Researcher: The binder covers a mostly helical face of its target, a stress protein from Planctomycetales. That face is largely greasy, with charged residues around it and the edge of a sheet alongside. The binder is a minibinder of 87 residues.

Target sequence: MAVQHMVWIRFKPEVSPERIRDHLDNLRSVRDRVPGVVELVIGENFTDRADGYTHGMIVTFNDRASLESYLPHPEHVKAAGPLRDDAQLMAMDIEH

Starting binder sequence: QKKKKKEGSLTVVFDGDKYTVTIEGEGNEEMREYFEFLEEALASLPPNDKELLEKVAKYVKKINEAKDDEEKLKLLKKLLKFISADV

Modelled complex:
């Protein structure tokens, strides 16, 4: 069953647009650097229904095992870890 | 005997400022891949997030106390997953 890994990102108000762009570019690079990523999309929220969350990311995997390999993968951790300083994060995973 | 030969020599030491990761003796190929990254990942932790740093220290203690390389690797992967904030 395919897995959709969904992340809501709420950047802190003091984080500059340039620094946000750097985060997004780093996360996009994970698609090519981590085996098992089928698709990765990340973008700016364009509605007002997300309780102040500013960006969303969806990562598609073929199975749960690929998701479990992605999370600790060094290239993923390198891209994702720095977000802890700059954003509030929420994640949800679904199968279909 | 088993502990001397098969026990991983991976050690994570905090000197009050930064973590240092050392591998001595026989290596585990999979662990070496994660080891080269672990020191970098620990160095990038936010220094002002006490709650995060306390949880990381607990993981590090468990890794150091683990009986063999297989258990150390399992704990290492859990630590890296935790550091990534599930992103």
């Amino acid at each position: 069953m395919a897995v959709q890994h969904m992340v809501w990102i709420r950047f802190k108000p003091e984080v500059s647009p340039e620094r946000i762009r750097d985060h997004l570019d780093n996360l996009r690079s994970v698609r090519d650097r981590v085996p098992g990523v089928v698709e990765l999309v990340i973008g700016e929220n364009f509605t007002d229904r997300a309780d102040g969350y500013t960006h969303g990311m969806i990562v598609t995997f073929n199975d749960r095992a690929s998701l479990e390999s992605y999370l600790p993968h060094p290239e993923h951790v390198k891209a994702a870890g720095p977000l802890r300083d700059d954003a509030q994060l929420m994640a949800m995973d679904i199968e279909h | 005997q088993k502990k001397k030969k098969k026990e991983g020599s991976l050690t994570v030491v905090f000197d009050g400022d930064k973590y240092t990761v050392t591998i001595e003796g026989e290596g585990n190929e999979e662990m070496r891949e994660y080891f080269e990254f672990l020191e970098e990942a620990l160095a990038s932790l936010p220094p002002n997030d006490k709650e995060l740093l306390e949880k990381v220290a607990k993981y590090v203690k468990k890794i150091n106390e683990a009986k063999d390389d297989e258990e150390k690797l399992k704990l290492l992967k859990k630590l890296l997953k935790f550091i990534s904030a599930d992103v």

What holds the two together at the outset?

Modeller: No measured affinities lie behind any of this; the structures and the better-or-worse calls alike are computed predictions. In the starting model, the binder's helix 4 and the tail after it do most of the work. Leu80, Ile83 and Ser84 lie against the target's Val77, and Lys81 forms a salt bridge with the target's Glu68. At the tail, Val87 sits among the target's Ala80, Leu83 and Leu89, while its backbone hydrogen-bonds to His5 and Tyr70. Helix 2 adds Tyr34 and Phe37 around the target's Pro74. The starting design is the first reference.

Researcher: Step 1. Predict the consequence of Leu52Met + Leu80Ile + Ser84Leu for target engagement.

Modeller: Probably weaker engagement, so the reference stands. Leu52 touches the target's Arg84, Leu80 touches Pro72 and Val77, and Ser84 touches Val77. The variant's pose is too uncertain to show what replaces these contacts. Leucine's greasiness should suit Val77, so crowding by a side chain much larger than serine is a likelier guess. The three substitutions can't be separated.

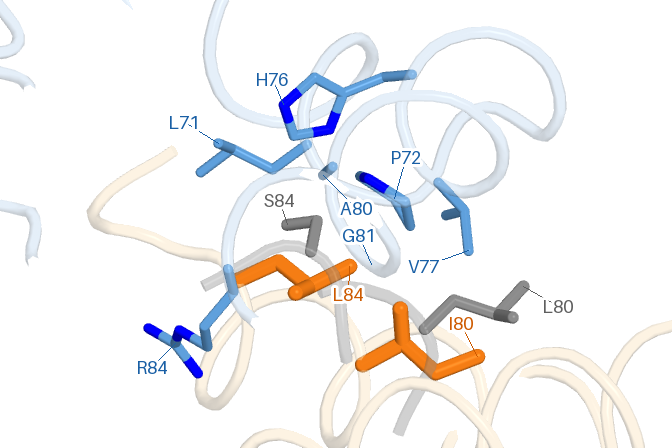
Ser84Leu and Leu80Ile near target residues Leu71, Pro72, Val77 and Arg84, with the old side chains gray, the new ones orange and the target's residues blue. Here and below, any dashes link polar atoms that lie close in one sampled model; the description keeps to bonds found in a majority of the models.

Researcher: Step 2. Would Val87Asp help or hurt the interaction with the target?

Modeller: Hurt, and badly, by the prediction; the reference is unchanged. Val87 is in the tail, its side chain against the target's Ala80, Leu83 and Leu89. The aspartate model gives no dependable replacement contacts. The likely problem is a negative charge placed among greasy residues, and here a single substitution carries the whole loss.

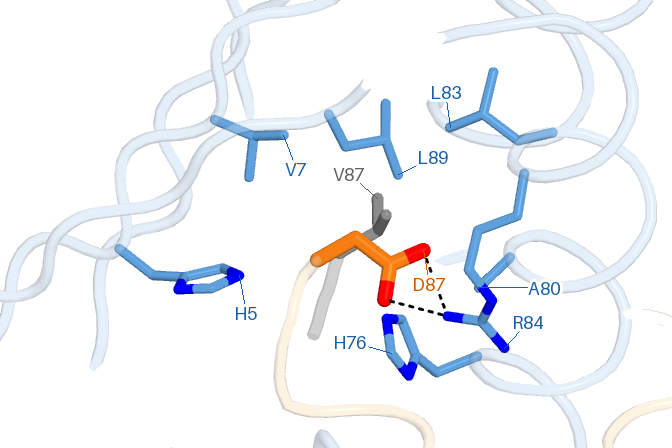
Val87Asp beside target residues His5, Ala80, Leu83 and Leu89.

Researcher: Step 3. Could I trouble you to assess whether Glu40Tyr + Lys77Arg + Phe82Arg turns this binder into a better or a worse one?

Modeller: A worse binder, as modelled, so the reference stays. Glu40, on helix 2, only grazes the target's Lys78. On helix 4, Lys77 lies against Pro72, and Phe82 hydrogen-bonds to Arg84 through its backbone. The new pose can't be trusted in detail. One possible reason is that Phe82Arg puts a positive charge near the target's own Arg84, but the blame can't be assigned within the trio.

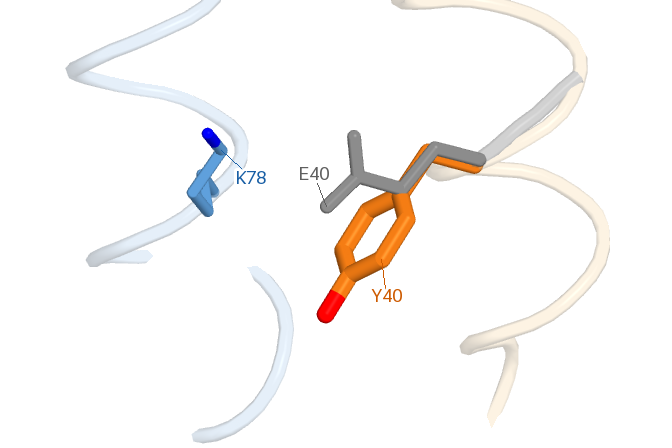
Glu40Tyr near the target's Lys78, with the variant laid onto the earlier design's pose.

Researcher: Step 4. True or false: Lys81Tyr would cost the binder some of its binding to the target.

Modeller: True; a large loss is predicted, and lysine stays in the reference. Lys81, on helix 4, pairs with the target's Glu68 and rests along Leu71 and Pro72. Tyrosine could still offer a surface to the greasy pair, but it lacks the positive charge that answers Glu68. That is the probable reason, though the variant's own contacts are unresolved.

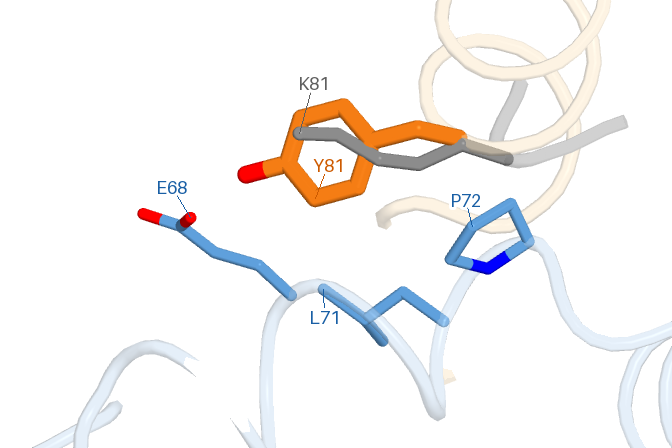
Lys81Tyr beside target residues Glu68, Leu71 and Pro72.

Researcher: Step 5. Could you describe how the Lys77Ala + Ile83Val variant fares against the target compared with the reference?

Modeller: It is predicted to fare far worse, and the reference holds. Both positions are on helix 4: Lys77 touches the target's Pro72, while Ile83 touches Val77 and hydrogen-bonds to Arg84 through its backbone. Each new side chain is smaller, which may leave less to press on the target. No reliable pose confirms that, and the two changes aren't tested apart.

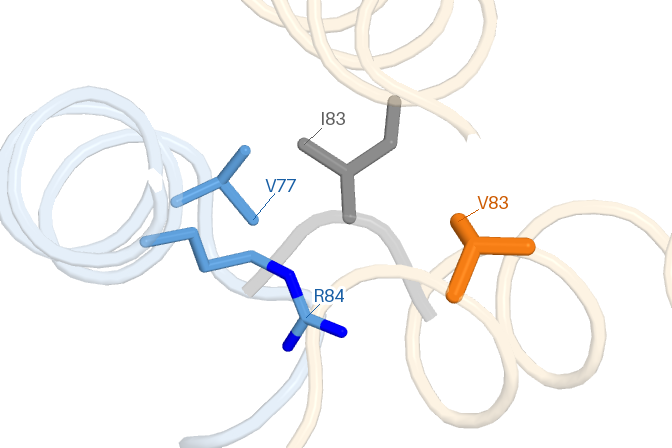
Ile83Val beside target residues Val77 and Arg84.

Researcher: Step 6. Is Pro46Lys + Pro47Ala, in the loop after helix 2, harmful or helpful?

Modeller: Helpful, apparently: the prediction is better, and both substitutions enter the reference. Residue 46 touches the target's Asp85 before and after, and lysine brings a charge opposite to aspartate's, a plausible benefit despite the target's Arg19 lying nearby. Residue 47 has no lasting contact either way. Elsewhere, Leu45 reaches the target's Gly81 and Asp49 forms a salt bridge with Arg84, while Leu52 loosens from Arg84 and Lys81 from Pro72. The pair shares the credit.

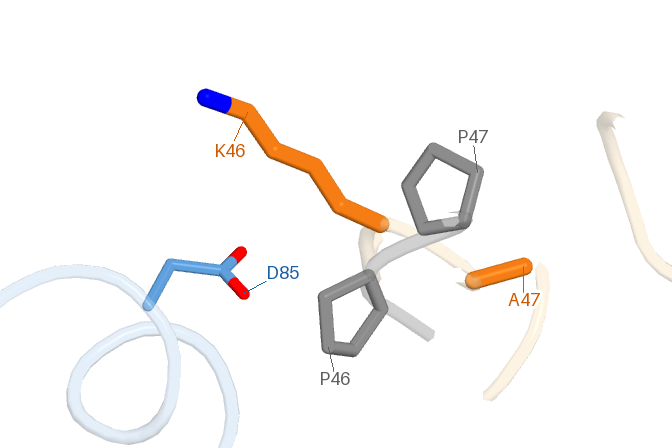
Pro46Lys and Pro47Ala near the target's Asp85.

Researcher: Step 7. With Lys46 and Ala47 in the reference, predict the consequence of Ile83Glu + Ala85Trp for target engagement.

Modeller: Probably much weaker engagement; neither substitution is kept. Ile83 lies against the target's Val77, and Ala85, just past helix 4, makes only light contact with Arg84 and Leu89. Glutamate would set a charge against a greasy valine, which probably counts against it. Tryptophan's share is unknown, because the pose is unreliable and the two arrive together.

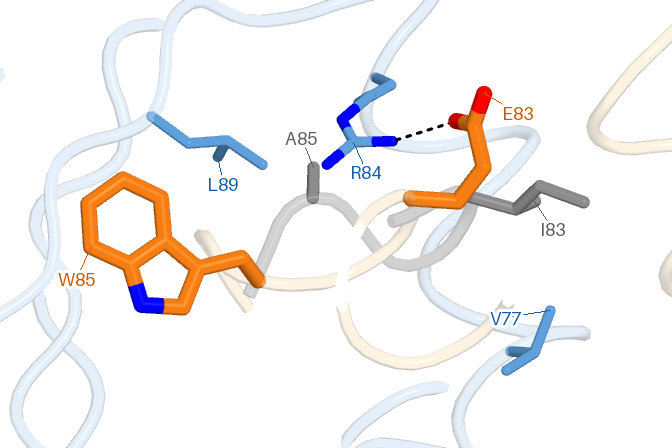
Ile83Glu and Ala85Trp near target residues Val77, Arg84 and Leu89.

Researcher: Step 8. Would Leu52Pro + Ala85Leu help or hurt the interaction with the target?

Modeller: Hurt, with a large predicted drop, so the reference remains. In the reference, both Leu52, on helix 3, and Ala85 have only slight contact with the target's Arg84, so lost contacts don't explain the size of the fall. Leucine is much bulkier than alanine and may not fit at 85, but that is a guess: the pose is unclear and the proline could matter as much.

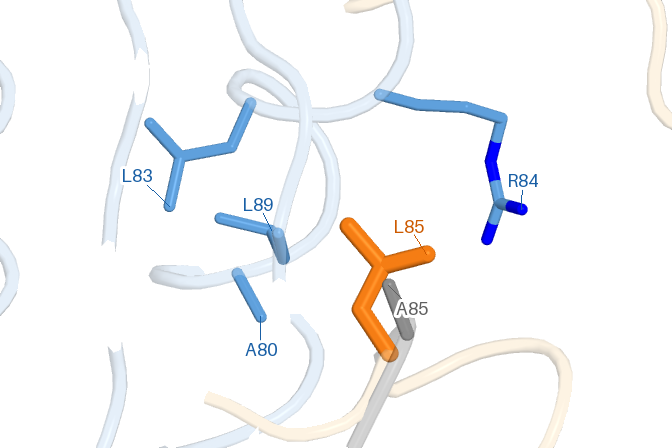
Ala85Leu beside target residues Ala80, Leu83, Arg84 and Leu89.

Researcher: Step 9. Could I trouble you to assess whether Ile83Gln + Val87Leu makes a better or a worse binder?

Modeller: A far worse one, by the prediction; the reference keeps isoleucine and valine. Ile83 faces the target's Val77, where glutamine's polar end is a poor match. Val87Leu is different, since leucine is as greasy as valine. If it contributes to the loss, size or shape is the likelier cause. The model settles neither point.

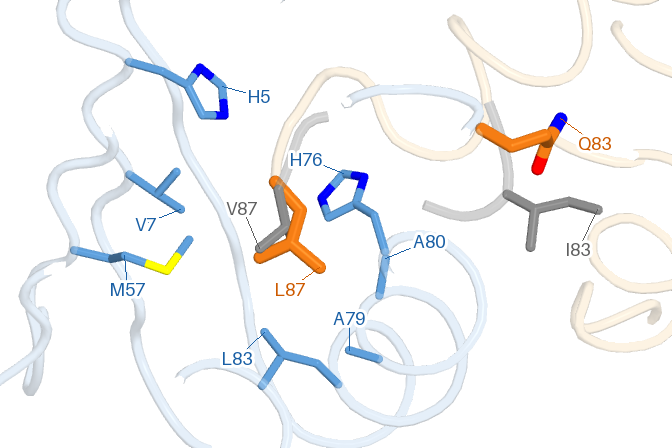
Val87Leu and Ile83Gln near target residues His5, Val7, Ala80 and Leu83.

Researcher: Step 10. True or false: Lys46Arg + Lys81Asn would cost the binder some of its binding to the target.

Modeller: True, some binding is predicted to be lost, and both lysines stay. This pose is readable. Asn81 still touches the target's Leu71 but gives up the salt bridge with Glu68, as expected for an uncharged side chain. Arg46 now makes only slight contact with Asp85, even though it keeps the positive charge. Tyr34 gains Pro72, while Asp86 loses its backbone hydrogen bond to His5. The two substitutions share the result.

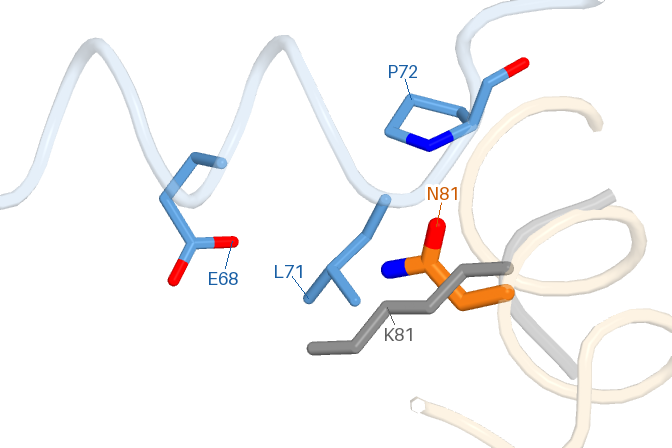
Lys81Asn beside target residues Glu68, Leu71 and Pro72.

Researcher: Step 11. How, does the Ser84Asp + Val87Glu variant fare compared with the reference?

Modeller: Far worse, as computed, so nothing carries forward. Ser84 touches the target's Val77, and its side chain hydrogen-bonds to the backbone of Leu71. Val87 occupies the greasy patch of Ala80, Leu83 and Leu89. Both replacements bring negative charge to these places, a probable handicap, although no firm pose shows how they settle.

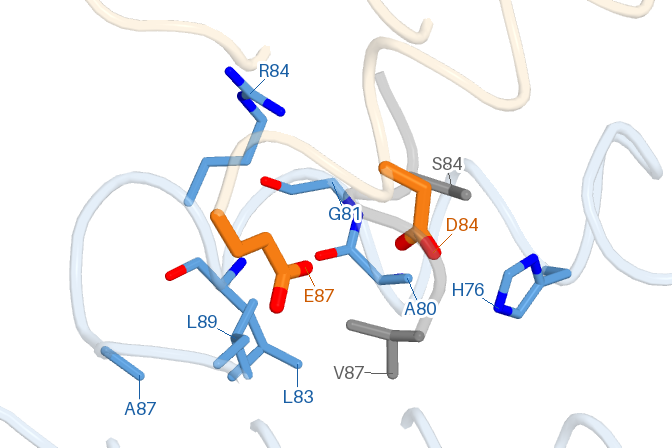
Val87Glu and Ser84Asp near target residues Ala80, Leu83, Arg84 and Leu89, with the variant laid onto the earlier design's pose.

Researcher: Step 12. Is Leu52Phe + Lys81Tyr harmful or helpful?

Modeller: Harmful, apparently; the prediction is worse and the reference stays put. Phe52 gains a proper contact with the target's Arg84, and Tyr81 keeps Leu71 but loses the salt bridge with Glu68. Tyr34, Ala41 and the backbone of Val87 also gain contacts. Against that, Lys46 leaves Asp85, Asp49 loses its salt bridge with Arg84, and Leu80 leaves Val77. The missing charge at 81 may outweigh what Phe52 adds, but the pair doesn't prove it.

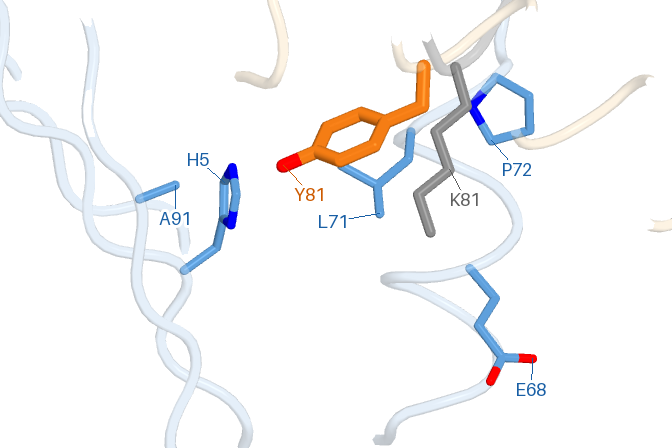
Lys81Tyr near target residues His5, Glu68, Leu71 and Pro72.

Researcher: Step 13. Predict the consequence of Glu40Tyr + Val87Leu for target engagement.

Modeller: Probably much weaker engagement, so both original residues remain. Glu40 barely meets the target's Lys78, whereas Val87 is deeply involved with Ala80, Leu83 and Leu89. The larger leucine may fit that patch poorly. That remains an inference, since the pose is uncertain and Glu40Tyr comes along too.

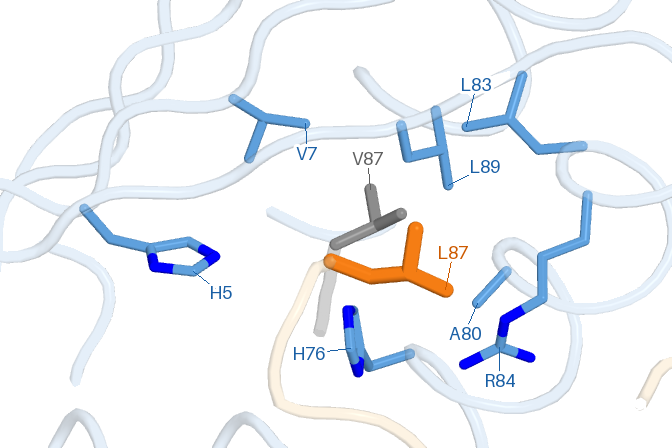
Val87Leu beside target residues His5, Ala80, Leu83 and Leu89.

Researcher: Step 14. Would Ala41Ile + Leu45Met + Leu52Phe help or hurt the interaction with the target?

Modeller: Help, by the prediction, and all three join the reference. On helix 2, Ile41 now lies against the target's Val77, Lys78 and Pro82, where alanine scarcely reached. Met45 keeps Gly81 and adds Arg84, and Phe52 also meets Arg84. Phe37 gains Val77 and Lys78, and the backbone of Ala47 hydrogen-bonds to Asp85. The cost is Asp49's salt bridge with Arg84. Greater greasy contact is the likely benefit, shared among the three.

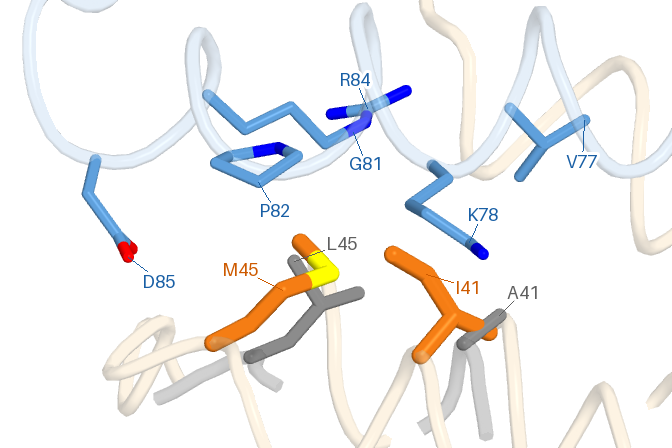
Leu45Met and Ala41Ile near target residues Val77, Lys78, Gly81 and Arg84.

Researcher: Step 15. On this updated reference, could I trouble you to assess whether Lys81Tyr alone makes a better or a worse binder?

Modeller: A far worse one, as modelled; Lys81 stays. In this reference the lysine touches the target's Leu71, but the salt bridge with Glu68 is no longer seen. Losing a positive charge near an acidic residue may still matter, yet the listed contacts don't account for so large a drop, and the tyrosine pose is too uncertain to help.

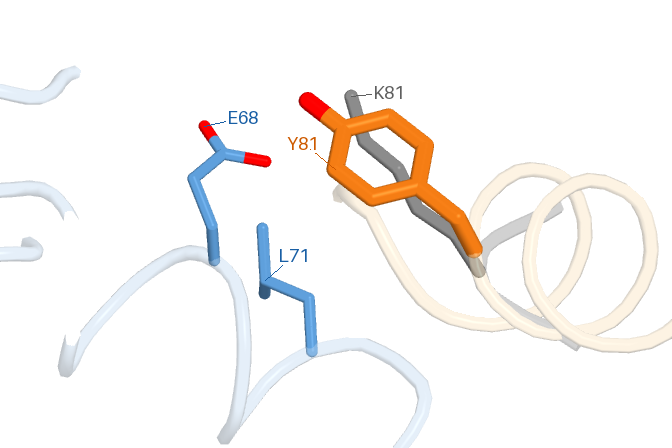
Lys81Tyr beside target residues Glu68 and Leu71.

Researcher: Step 16. True or false: Glu40Lys + Ile41Tyr would cost the binder some of its binding to the target.

Modeller: True; a large loss is predicted, and the reference is unchanged. Tyr41 gives up the target's Val77, Lys78 and Pro82 for a faint touch on Gly81. Lys40 has no lasting contact, and its charge matches that of nearby Lys78, a likely disadvantage. Met45 also leaves Gly81 and Arg84, and Lys46 loses its backbone hydrogen bond to Asp85. Which substitution does more harm is open.

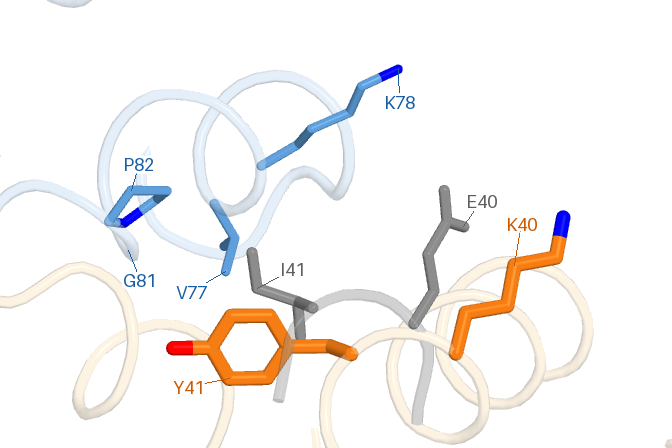
Ile41Tyr and Glu40Lys near target residues Val77, Lys78, Gly81 and Pro82.

Researcher: Step 17. How, briefly, does the Lys46Pro variant fare compared with the reference?

Modeller: It is expected to fare worse, so lysine stays. Pro46 does touch the target's Asp85, but the backbone hydrogen bonds to Asp85 from residues 46 and 47 both disappear. Proline restricts backbone hydrogen bonding and carries no charge, which probably explains the loss. This is a single substitution, so the result belongs to position 46.

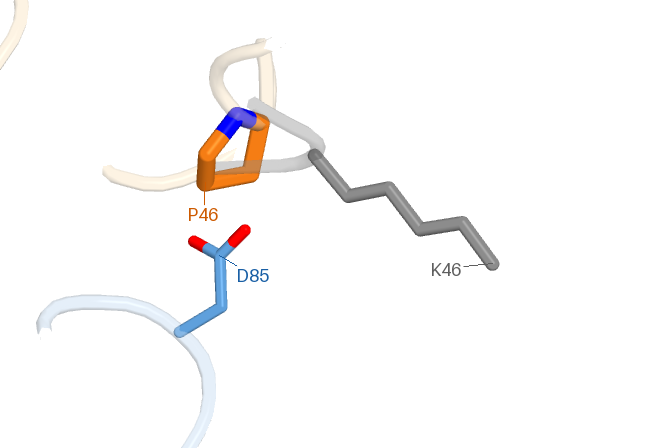
Lys46Pro beside the target's Asp85.

Researcher: Step 18. Is Lys46Arg + Leu80Ile + Val87Gln harmful or helpful?

Modeller: Harmful, apparently, and by a wide predicted margin; none of the three is adopted. Lys46 offers its backbone to Asp85, Leu80 covers the target's Pro72 and Val77, and Val87 sits against Val7, Ala80, Leu83 and Leu89. Glutamine's polarity is a poor match for that last group and is the easiest suspect. Without a dependable pose, the other two can't be cleared.

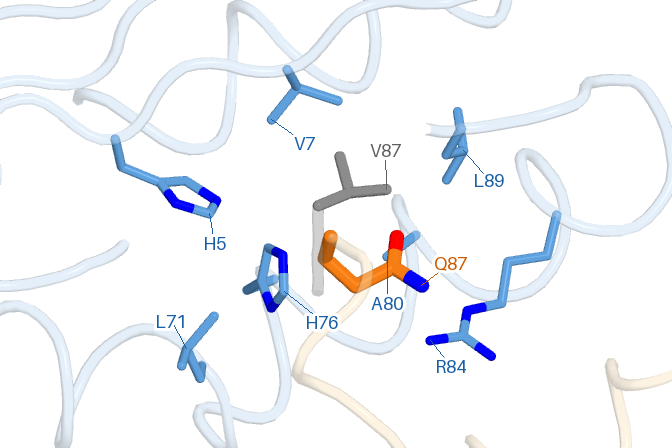
Val87Gln near target residues His5, Val7, Ala80 and Leu89.

Researcher: Step 19. Predict the consequence of Phe37Tyr for target engagement.

Modeller: Probably much stronger engagement, and Tyr37 enters the reference. On helix 2, tyrosine keeps the target's Pro74 but gives up Val77 and Lys78. Meanwhile Glu40 forms a salt bridge with Lys78 and Ala47 touches Arg84, though Phe82 leaves Arg84. Tyrosine stays aromatic while adding a polar group, which may suit this mixed surface. The contact changes alone don't explain so large a gain.

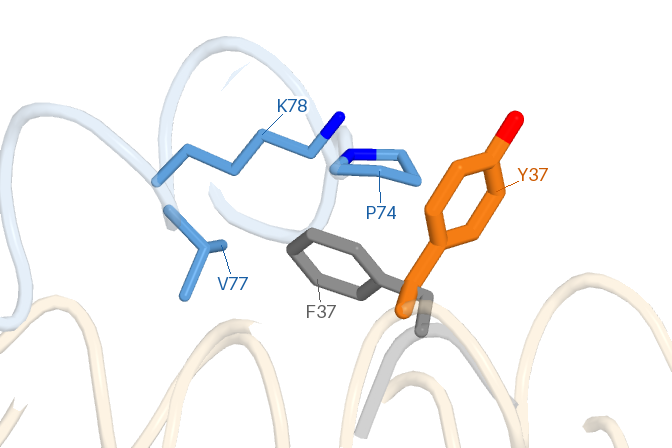
Phe37Tyr near target residues Pro74, Val77 and Lys78.

Researcher: Which design comes out on top?

Modeller: The last reference does, and it is predicted to be far better than the start. It carries Phe37Tyr, Ala41Ile, Leu45Met, Pro46Lys, Pro47Ala and Leu52Phe.

Final binder sequence: QKKKKKEGSLTVVFDGDKYTVTIEGEGNEEMREYFEYLEEILASMKANDKEFLEKVAKYVKKINEAKDDEEKLKLLKKLLKFISADV

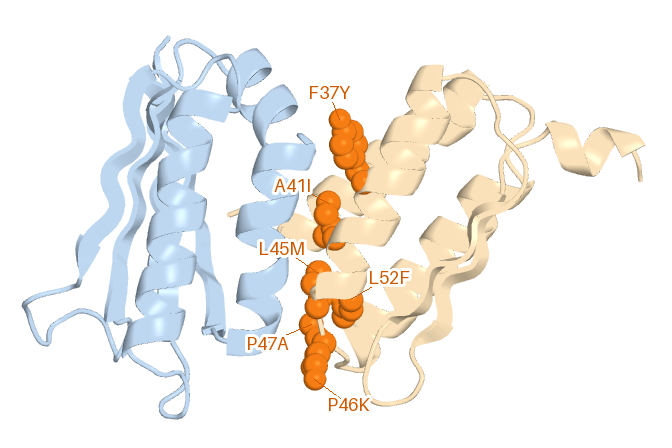
The whole final complex, with the target pale blue, the binder pale orange and the side chains that differ from the start shown as orange spheres.

Researcher: So what does this target want from a binder?

Modeller: The predictions favor a small, greasy residue at 87, against the target's Ala80, Leu83 and Leu89. Valine is the choice there: aspartate alone is predicted to be very costly, and glutamate, glutamine and leucine appear only in losing combinations. Keep lysine at 81, near Glu68 and Leu71, since tyrosine alone does badly on two different references.

Facing Val77, keep Leu80, Ile83 and Ser84. Every variant tried at these positions loses, but always with company, so that advice is less certain. The same doubt covers large side chains at 85.

On helix 2, tyrosine at 37 has the clearest support. A greasy isoleucine at 41 looks useful, as do methionine at 45 and phenylalanine at 52 near Arg84, though those three gains arrive together. Glutamate at 40 suits Lys78; avoid a positive charge there. At 46, favor lysine over proline, so the loop's backbone can reach Asp85.